Q: The target is an intracellular protease of the PfpI family.

Target sequence: MSKKIAVLITDEFEDSEFTSPAEAFRKAGHEVITIEKQAGKTVKGHKGEASVSIDKAIDEVQPAEFDALLLPGGHSPDSLRSDSRFVTFTRDFVDSGKPVFAICHGPQAADQRRSGARPQINGREIDRH

Starting binder: GANAQIKNPGTFYVLIYELAEDLLEILMDESLSKEEKKEKIKEKIEEYEEIIKKENGEIYLEFEMPSENRLDVYVYNENGELIIFIDEQ

A model of the two together, with the target as the first chain:
Amino acid sequence: MSKKIAVLITDEFEDSEFTSPAEAFRKAGHEVITIEKQAGKTVKGHKGEASVSIDKAIDEVQPAEFDALLLPGGHSPDSLRSDSRFVTFTRDFVDSGKPVFAICHGPQAADQRRSGARPQINGREIDRH
Amino acid sequence: GANAQIKNPGTFYVLIYELAEDLLEILMDESLSKEEKKEKIKEKIEEYEEIIKKENGEIYLEFEMPSENRLDVYVYNENGELIIFIDEQ
């Protein structure tokens, strides 16, 4: 059954952390909807390999419209976290109980991908040692 | 990034999504105690880990239940690096 997957993404995202899961989900028949401040703009990956067109502005969407949330890493989460609309969207999504997939890129990325809570890694929490 | 060397990455992400849905069904089952949920979640995770290892490479899954209704799932590559964190309630 086709699912509708929200992606919060802006410039300096880690290229493969968006492109690999997005391609996989689309091939499986799911919709992958990219969300940023302005619909129609293009955002670029940190490695300069991916360019992503934004489908919807954050003000145009509500968590209830989507079945899952995908959060690619890189520097993108840091930029988005400075804007409360993305923080609120993510927190509301987590509170809805639907799956949130945070794609991690080492300790810094894991700490910066909070969807209202820090990831917990038993015996592998690098930034807490 | 840390997803380098994932064999057949298309099936990997779909399998992870399917796992998340199966675990949410267990988590939402009000007829189960917390301990019964933990056992069923452990079994489901082991089932998917076996499939993923055969199809996608050395991937390891761990979980934590902070409460009866909260589930955190951790997906690691062979180097022990966290590559996916899944939050459900």

A: All structures and outcomes here are computed, and only experiments could confirm them.

Q: What happens with tyrosine in place of the binder's Glu21?

A: The modelled interface deteriorates, so the start remains the running best. Glu21, on the first helix, forms a salt bridge with target Lys3. Tyrosine instead hydrogen-bonds to the backbone of target Asp67 and rests against Pro99, which apparently does not make up for the lost charge pair.

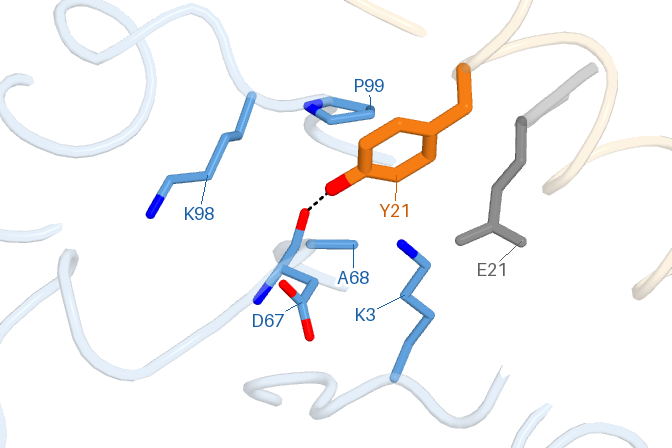
Binder Glu21 (gray) and its tyrosine replacement (orange) appear with target residues (blue) including Lys3, Asp67 and Pro99. The close-ups each come from a single predicted structure, whose polar contacts are dashed; some don't hold up in repeat predictions, and the text doesn't count them.

Q: What about lysine in place of Met28?

A: This variant is expected to be a much stronger binder and becomes the running best. Met28, on the same helix, has no consistent partner, whereas lysine donates a hydrogen bond to the backbone of target Gly97. The binder also shifts, bringing its Leu24 against Gly97 and its Asp87 against target Val94, so the benefit may extend beyond the new bond.

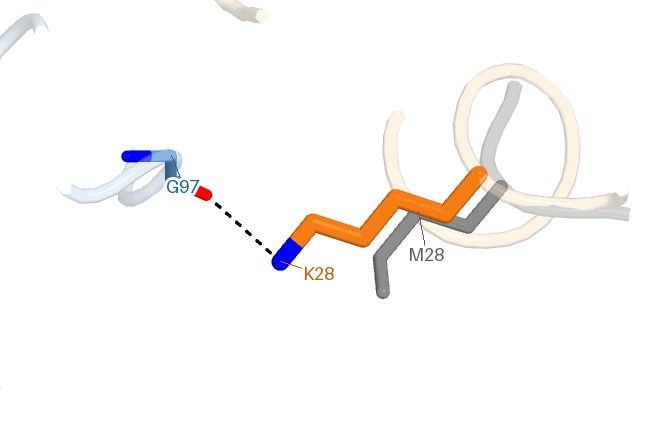
Lysine in place of binder Met28 is shown with target Gly97.

Q: And arginine in place of Glu81?

A: It is far inferior by the score, and glutamate stays. This loop position goes from no lasting contact to a backbone hydrogen bond with target Cys104. But the binder moves, and despite new packing by its Tyr76 and Leu82, its Ile83 loses the bond to Cys104, while its Leu24 and Lys28 lose their links to target Gly97. Those losses probably dominate.

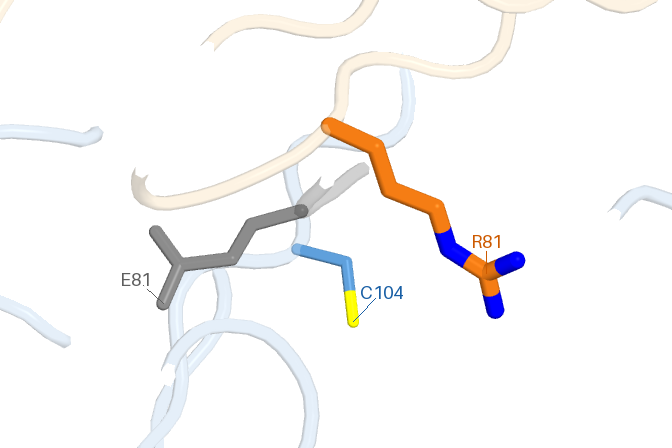
Arginine in place of binder Glu81 appears with target Cys104, the old binder overlaid on the new pose.

Q: How does phenylalanine in place of Tyr74 fare?

A: The modelled interaction gets weaker, so tyrosine is retained. On the binder's second strand, Tyr74 hydrogen-bonds to target Arg118. Phenylalanine lacks the hydroxyl and only grazes target Pro119. The shifted binder gains bonds through its Gln89 but loses the Lys28 bond to target Gly97, so both the hydroxyl and the positioning may matter.

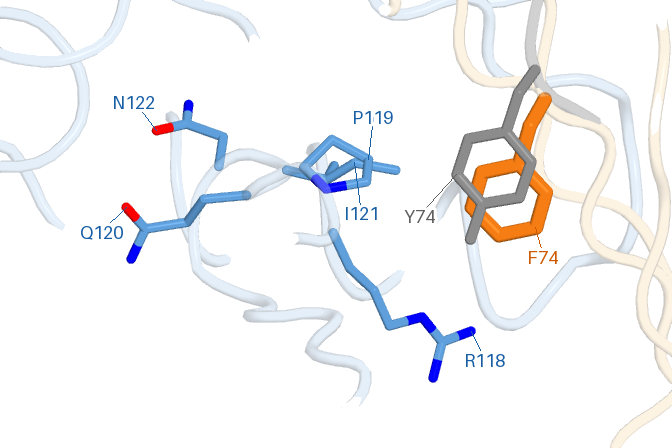
Phenylalanine in place of binder Tyr74 is drawn with target Arg118 through Asn122.

Q: What does phenylalanine in place of Tyr17 do?

A: The variant is expected to be a weaker binder and is set aside. On the first helix, the new ring still meets target Lys3, Ile5, Phe25, Ala68 and Phe101, and adds His30, so local contacts do not explain the decline. A shift in pose may contribute: some contacts form elsewhere, but binder Tyr13, Ala20 and Leu24 each lose packing.

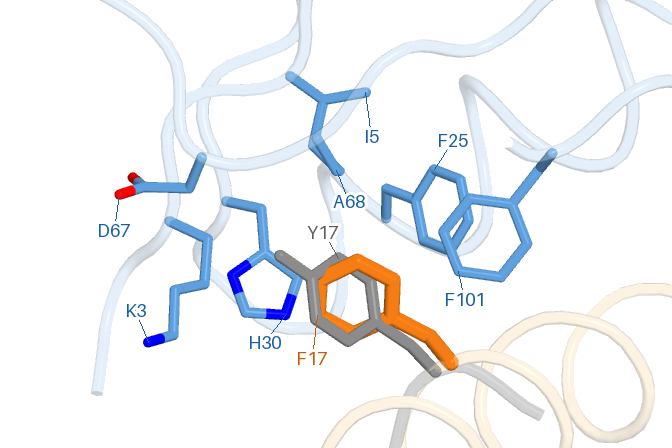
Phenylalanine in place of binder Tyr17 appears among target residues including Ile5, Phe25, His30 and Phe101.

Q: What follows from arginine in place of Glu88?

A: The modelled interface deteriorates sharply, and the running best is unchanged. Glu88, on the third strand, only brushes target Pro99. With arginine, the binder cannot be placed reliably. Repulsion from nearby target Lys98 is conceivable, but there are no dependable contacts to support that.

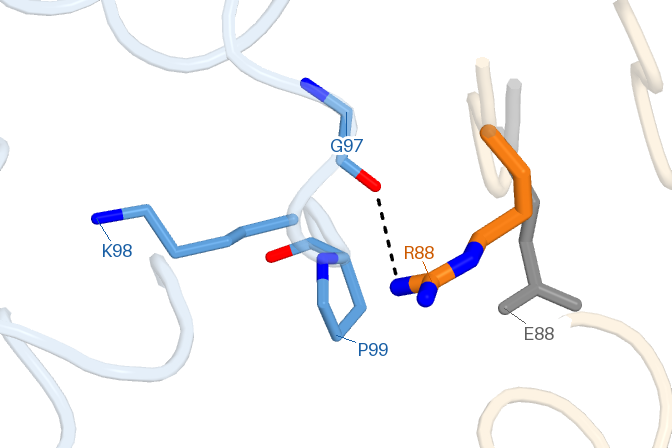
Arginine in place of binder Glu88 is shown with target Gly97, Lys98 and Pro99.

Q: How about glutamate in place of Gly10?

A: The modelled interaction gets stronger, making this the running best, with Lys28 retained. Gly10, in the first helix, has only a glancing contact with target Ala24. Glutamate lies against target Lys27 and forms a salt bridge with it, a likely source of the gain. The pose also adjusts, settling binder Phe85 against target Ala102.

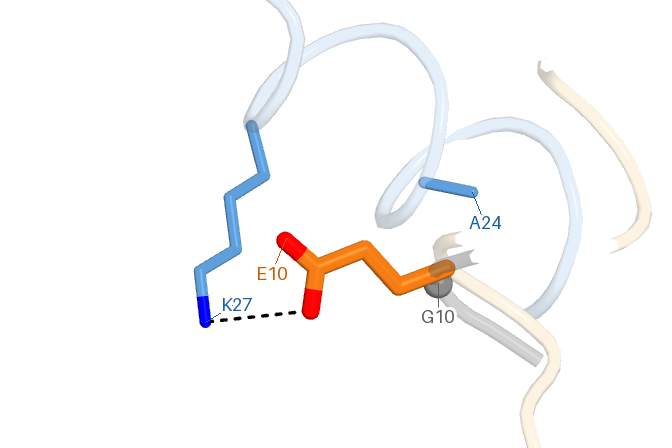
Glutamate in place of binder Gly10 appears with target Ala24 and Lys27.

Q: And serine in place of Ala2?

A: The two are about level by the score, so alanine stays. This loop residue goes from no stable contact to skimming target Cys104 and His105, presumably too lightly for the added hydroxyl to matter.

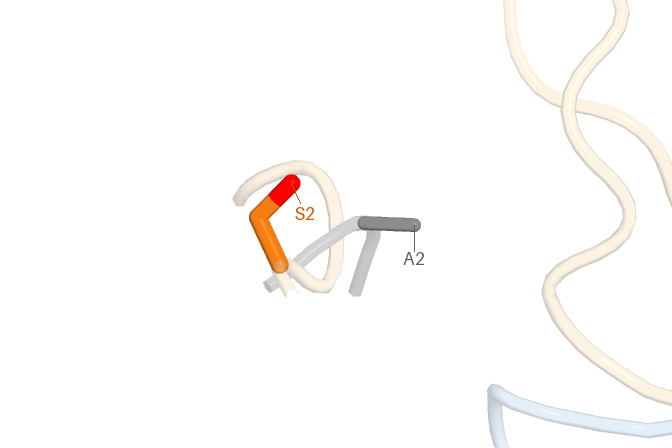
Serine in place of binder Ala2 is shown with the old binder overlaid on the new pose.

Q: What is the effect of methionine in place of Phe85?

A: Predicted binding is essentially unchanged, and the replacement is not kept. Both residues make the third strand's backbone hydrogen bond to target Ala102. The ring's packing against Ala102 disappears, as does the contact between binder Asp87 and target Val94, suggesting that the backbone matters more here than the ring.

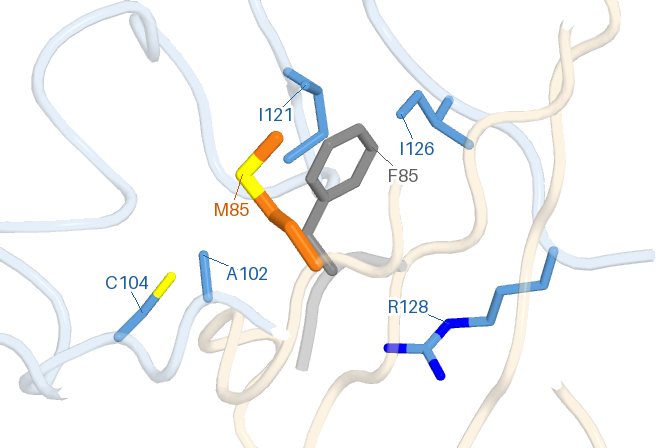
Methionine in place of binder Phe85 is drawn with target residues including Ala102, Cys104 and Ile121.

Q: What about glutamine in place of Glu64?

A: The modelled interface holds steady, and the running best stands. Although the pose moves, neither residue engages the target consistently from this first-strand position, which may be why removing the charge has little effect.

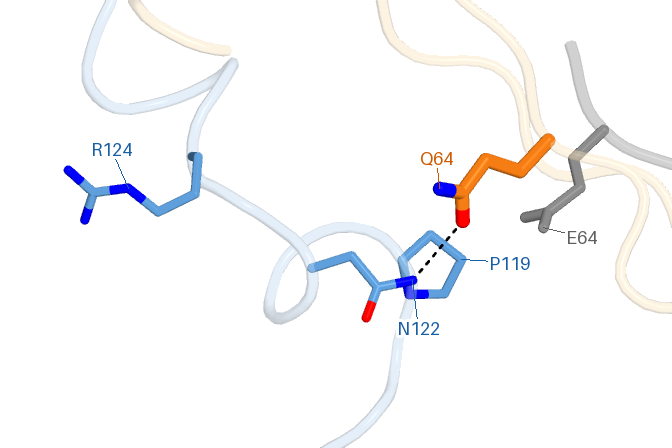
Glutamine in place of binder Glu64 appears with target Pro119, Asn122 and Arg124.

Q: How does valine in place of Tyr17 compare?

A: This variant is expected to be a much weaker binder and is dropped. Tyrosine spans target Lys3, Ile5, Phe25, Ala68 and Phe101, whereas short valine reaches only Phe25. The binder resettles, and its Tyr13 trades target Ala24 and Phe25 for Ile103. Since phenylalanine also falls short, this largely nonpolar patch seems to favor the whole tyrosine, hydroxyl included.

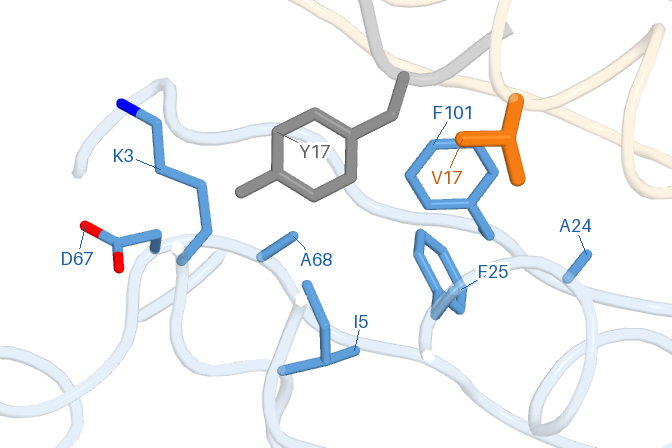
Valine in place of binder Tyr17 is shown with target residues including Lys3, Ile5, Phe25 and Phe101.

Q: And proline in place of Ile86?

A: The modelled interaction gets far weaker, so isoleucine remains. Ile86 sits against target Phe101, while proline scarcely reaches Val100. In the altered pose, neighboring binder Asp87 loses its backbone bond to target Val100 and its contact with Val94. Proline has a constrained backbone and no amide hydrogen, so it probably distorts the third strand besides removing packing.

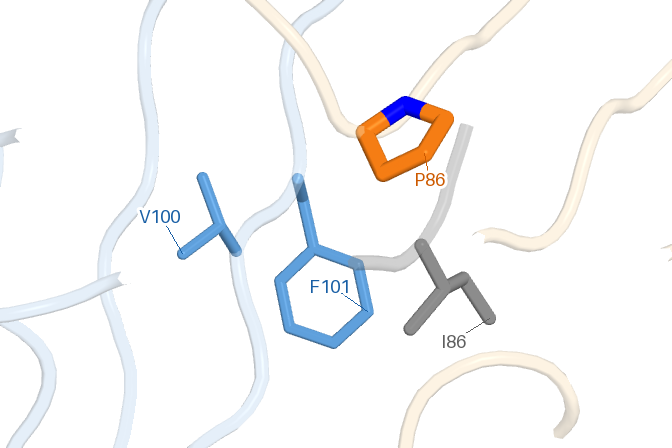
Proline in place of binder Ile86 appears with target Val100 and Phe101.

Q: What happens with valine in place of Tyr13?

A: By the score it is far inferior, and tyrosine is kept. From the first helix, Tyr13 covers Ser20, Pro21, Ala24 and Phe25 on a target helix. Valine is plausibly too small for that surface, but the variant has no trustworthy pose from which to confirm this.

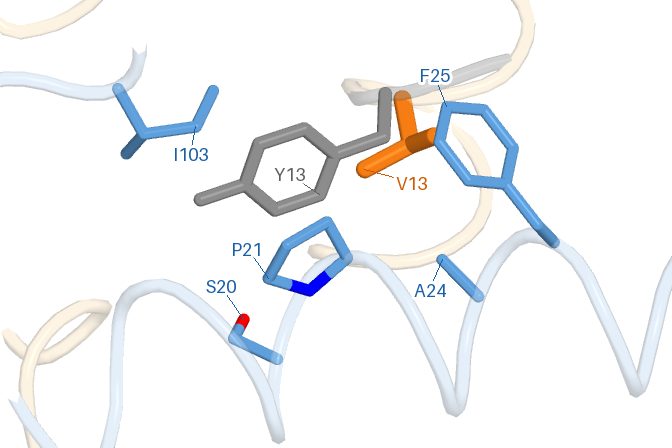
Valine in place of binder Tyr13 is overlaid on the earlier pose, with target residues including Pro21, Ala24 and Phe25.

Q: What does glutamine in place of Lys28 do?

A: It is expected to bind about equally well, so lysine stays. Glutamine preserves the hydrogen bond to the backbone of target Gly97, although packing there is lost, along with that of binder Gln89 against target Val94. Given methionine's poorer showing, a hydrogen-bond donor seems more important here than positive charge.

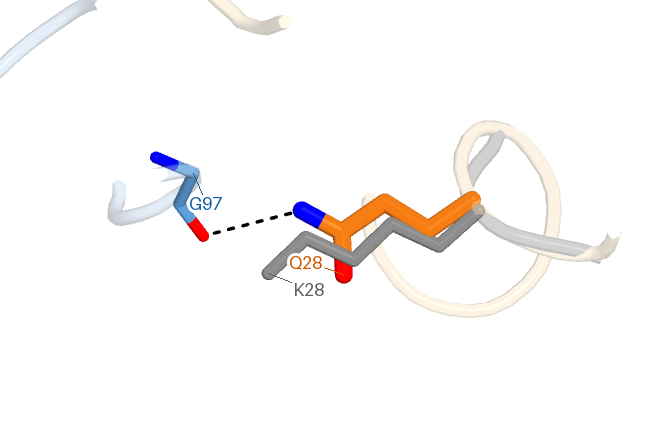
Glutamine in place of binder Lys28 appears with target Gly97, the old binder overlaid on the new pose.

Q: How about isoleucine in place of Glu64?

A: The modelled interaction is much the same, and the replacement is not adopted. Like glutamate and glutamine, isoleucine finds no regular partner, so this position appears tolerant. Binder Gln89 loses contact with target Val94 at no evident cost.

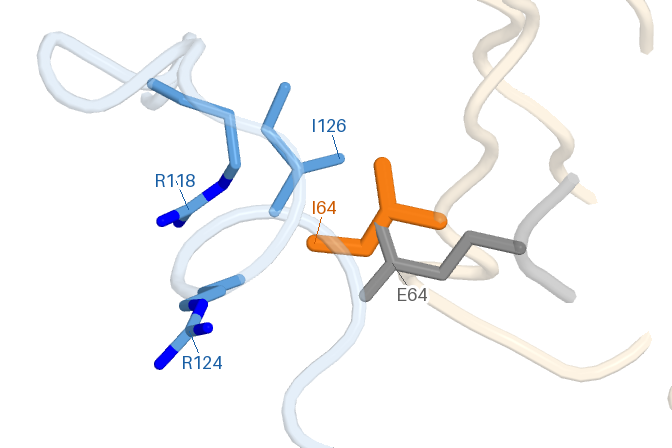
Isoleucine in place of binder Glu64 is drawn with target Arg118, Arg124 and Ile126.

Q: And glutamine in place of Asn3?

A: The variant is comparable by the score, leaving the running best as it is. In its loop, Asn3 lightly touches target Ser16, Glu17 and Ile103. As the pose shifts, the longer glutamine lies against Glu17 and Ile103 and hydrogen-bonds to the backbone of target Cys104. The contacts do not explain why this brings no gain.

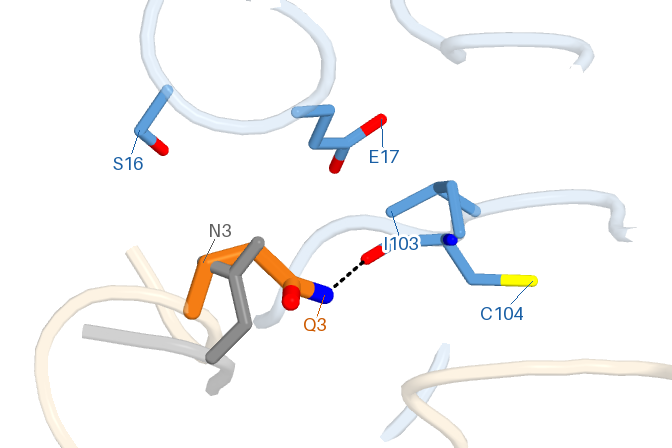
Glutamine in place of binder Asn3 appears with target Ser16, Glu17, Ile103 and Cys104.

Q: What about leucine in place of Glu88?

A: The modelled interface improves, and this variant becomes the running best. Where glutamate hardly meets target Pro99, leucine nestles against it. Proline's nonpolar ring probably suits a hydrophobic neighbor better than either charged residue, glutamate or arginine.

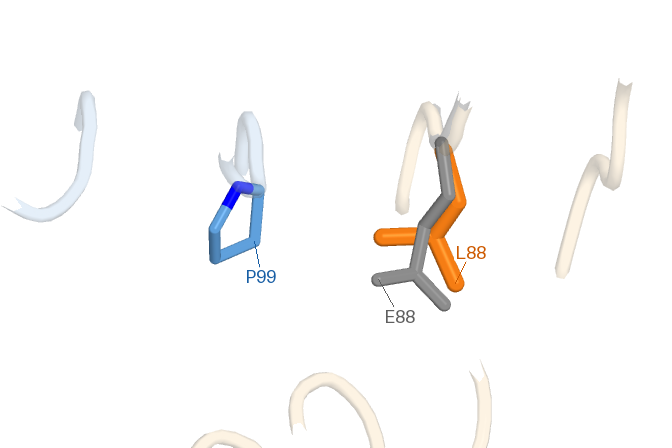
Leucine in place of binder Glu88 is shown with target Pro99.

Q: Which design is best overall?

A: The one combining Glu10, Lys28 and Leu88. It is expected to be a much stronger binder than the start, and its interface is predicted with confidence.

Its sequence: GANAQIKNPETFYVLIYELAEDLLEILKDESLSKEEKKEKIKEKIEEYEEIIKKENGEIYLEFEMPSENRLDVYVYNENGELIIFIDLQ

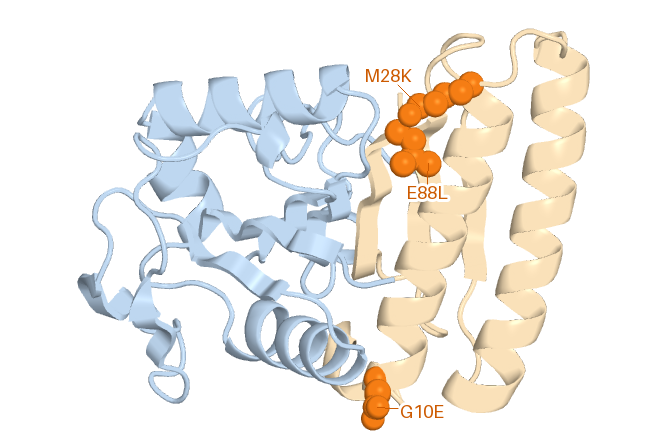
The final complex shows the target in pale blue and the binder in pale orange, with side chains that differ from the start as orange spheres.

Q: What does this target want from a binder?

A: The predictions favor a helix and a strand working together. On the binder's helix, they prefer tyrosines at 13 and 17, covering the target surface around Phe25, with nonpolar Ile16, Ala20 and Leu24 extending the contact over target Phe101 and Pro99. Polar residues flank this core: glutamate at 21 pairs with target Lys3, and lysine or glutamine at 28 bonds to the backbone of target Gly97. Glutamate at 10 is favored beside target Lys27, though the final model shows packing there without the salt bridge.

On the binder's strand, positions 83, 85 and 87 make backbone hydrogen bonds to target Cys104, Ala102 and Val100. Between and beyond them, hydrophobic binder Ile84, Ile86 and Leu88 meet target Ile103, Phe101 and Pro99.

The predictions disfavor valine at binder positions 13 and 17, removing the hydroxyl at 17 or 74, tyrosine at 21, proline at 86, and arginine at 81 or 88. Positions 2, 3, 64 and 85 tolerate the replacements tried. A new contact is best judged alongside the rest of the interface, since a shift that adds one bond can break others.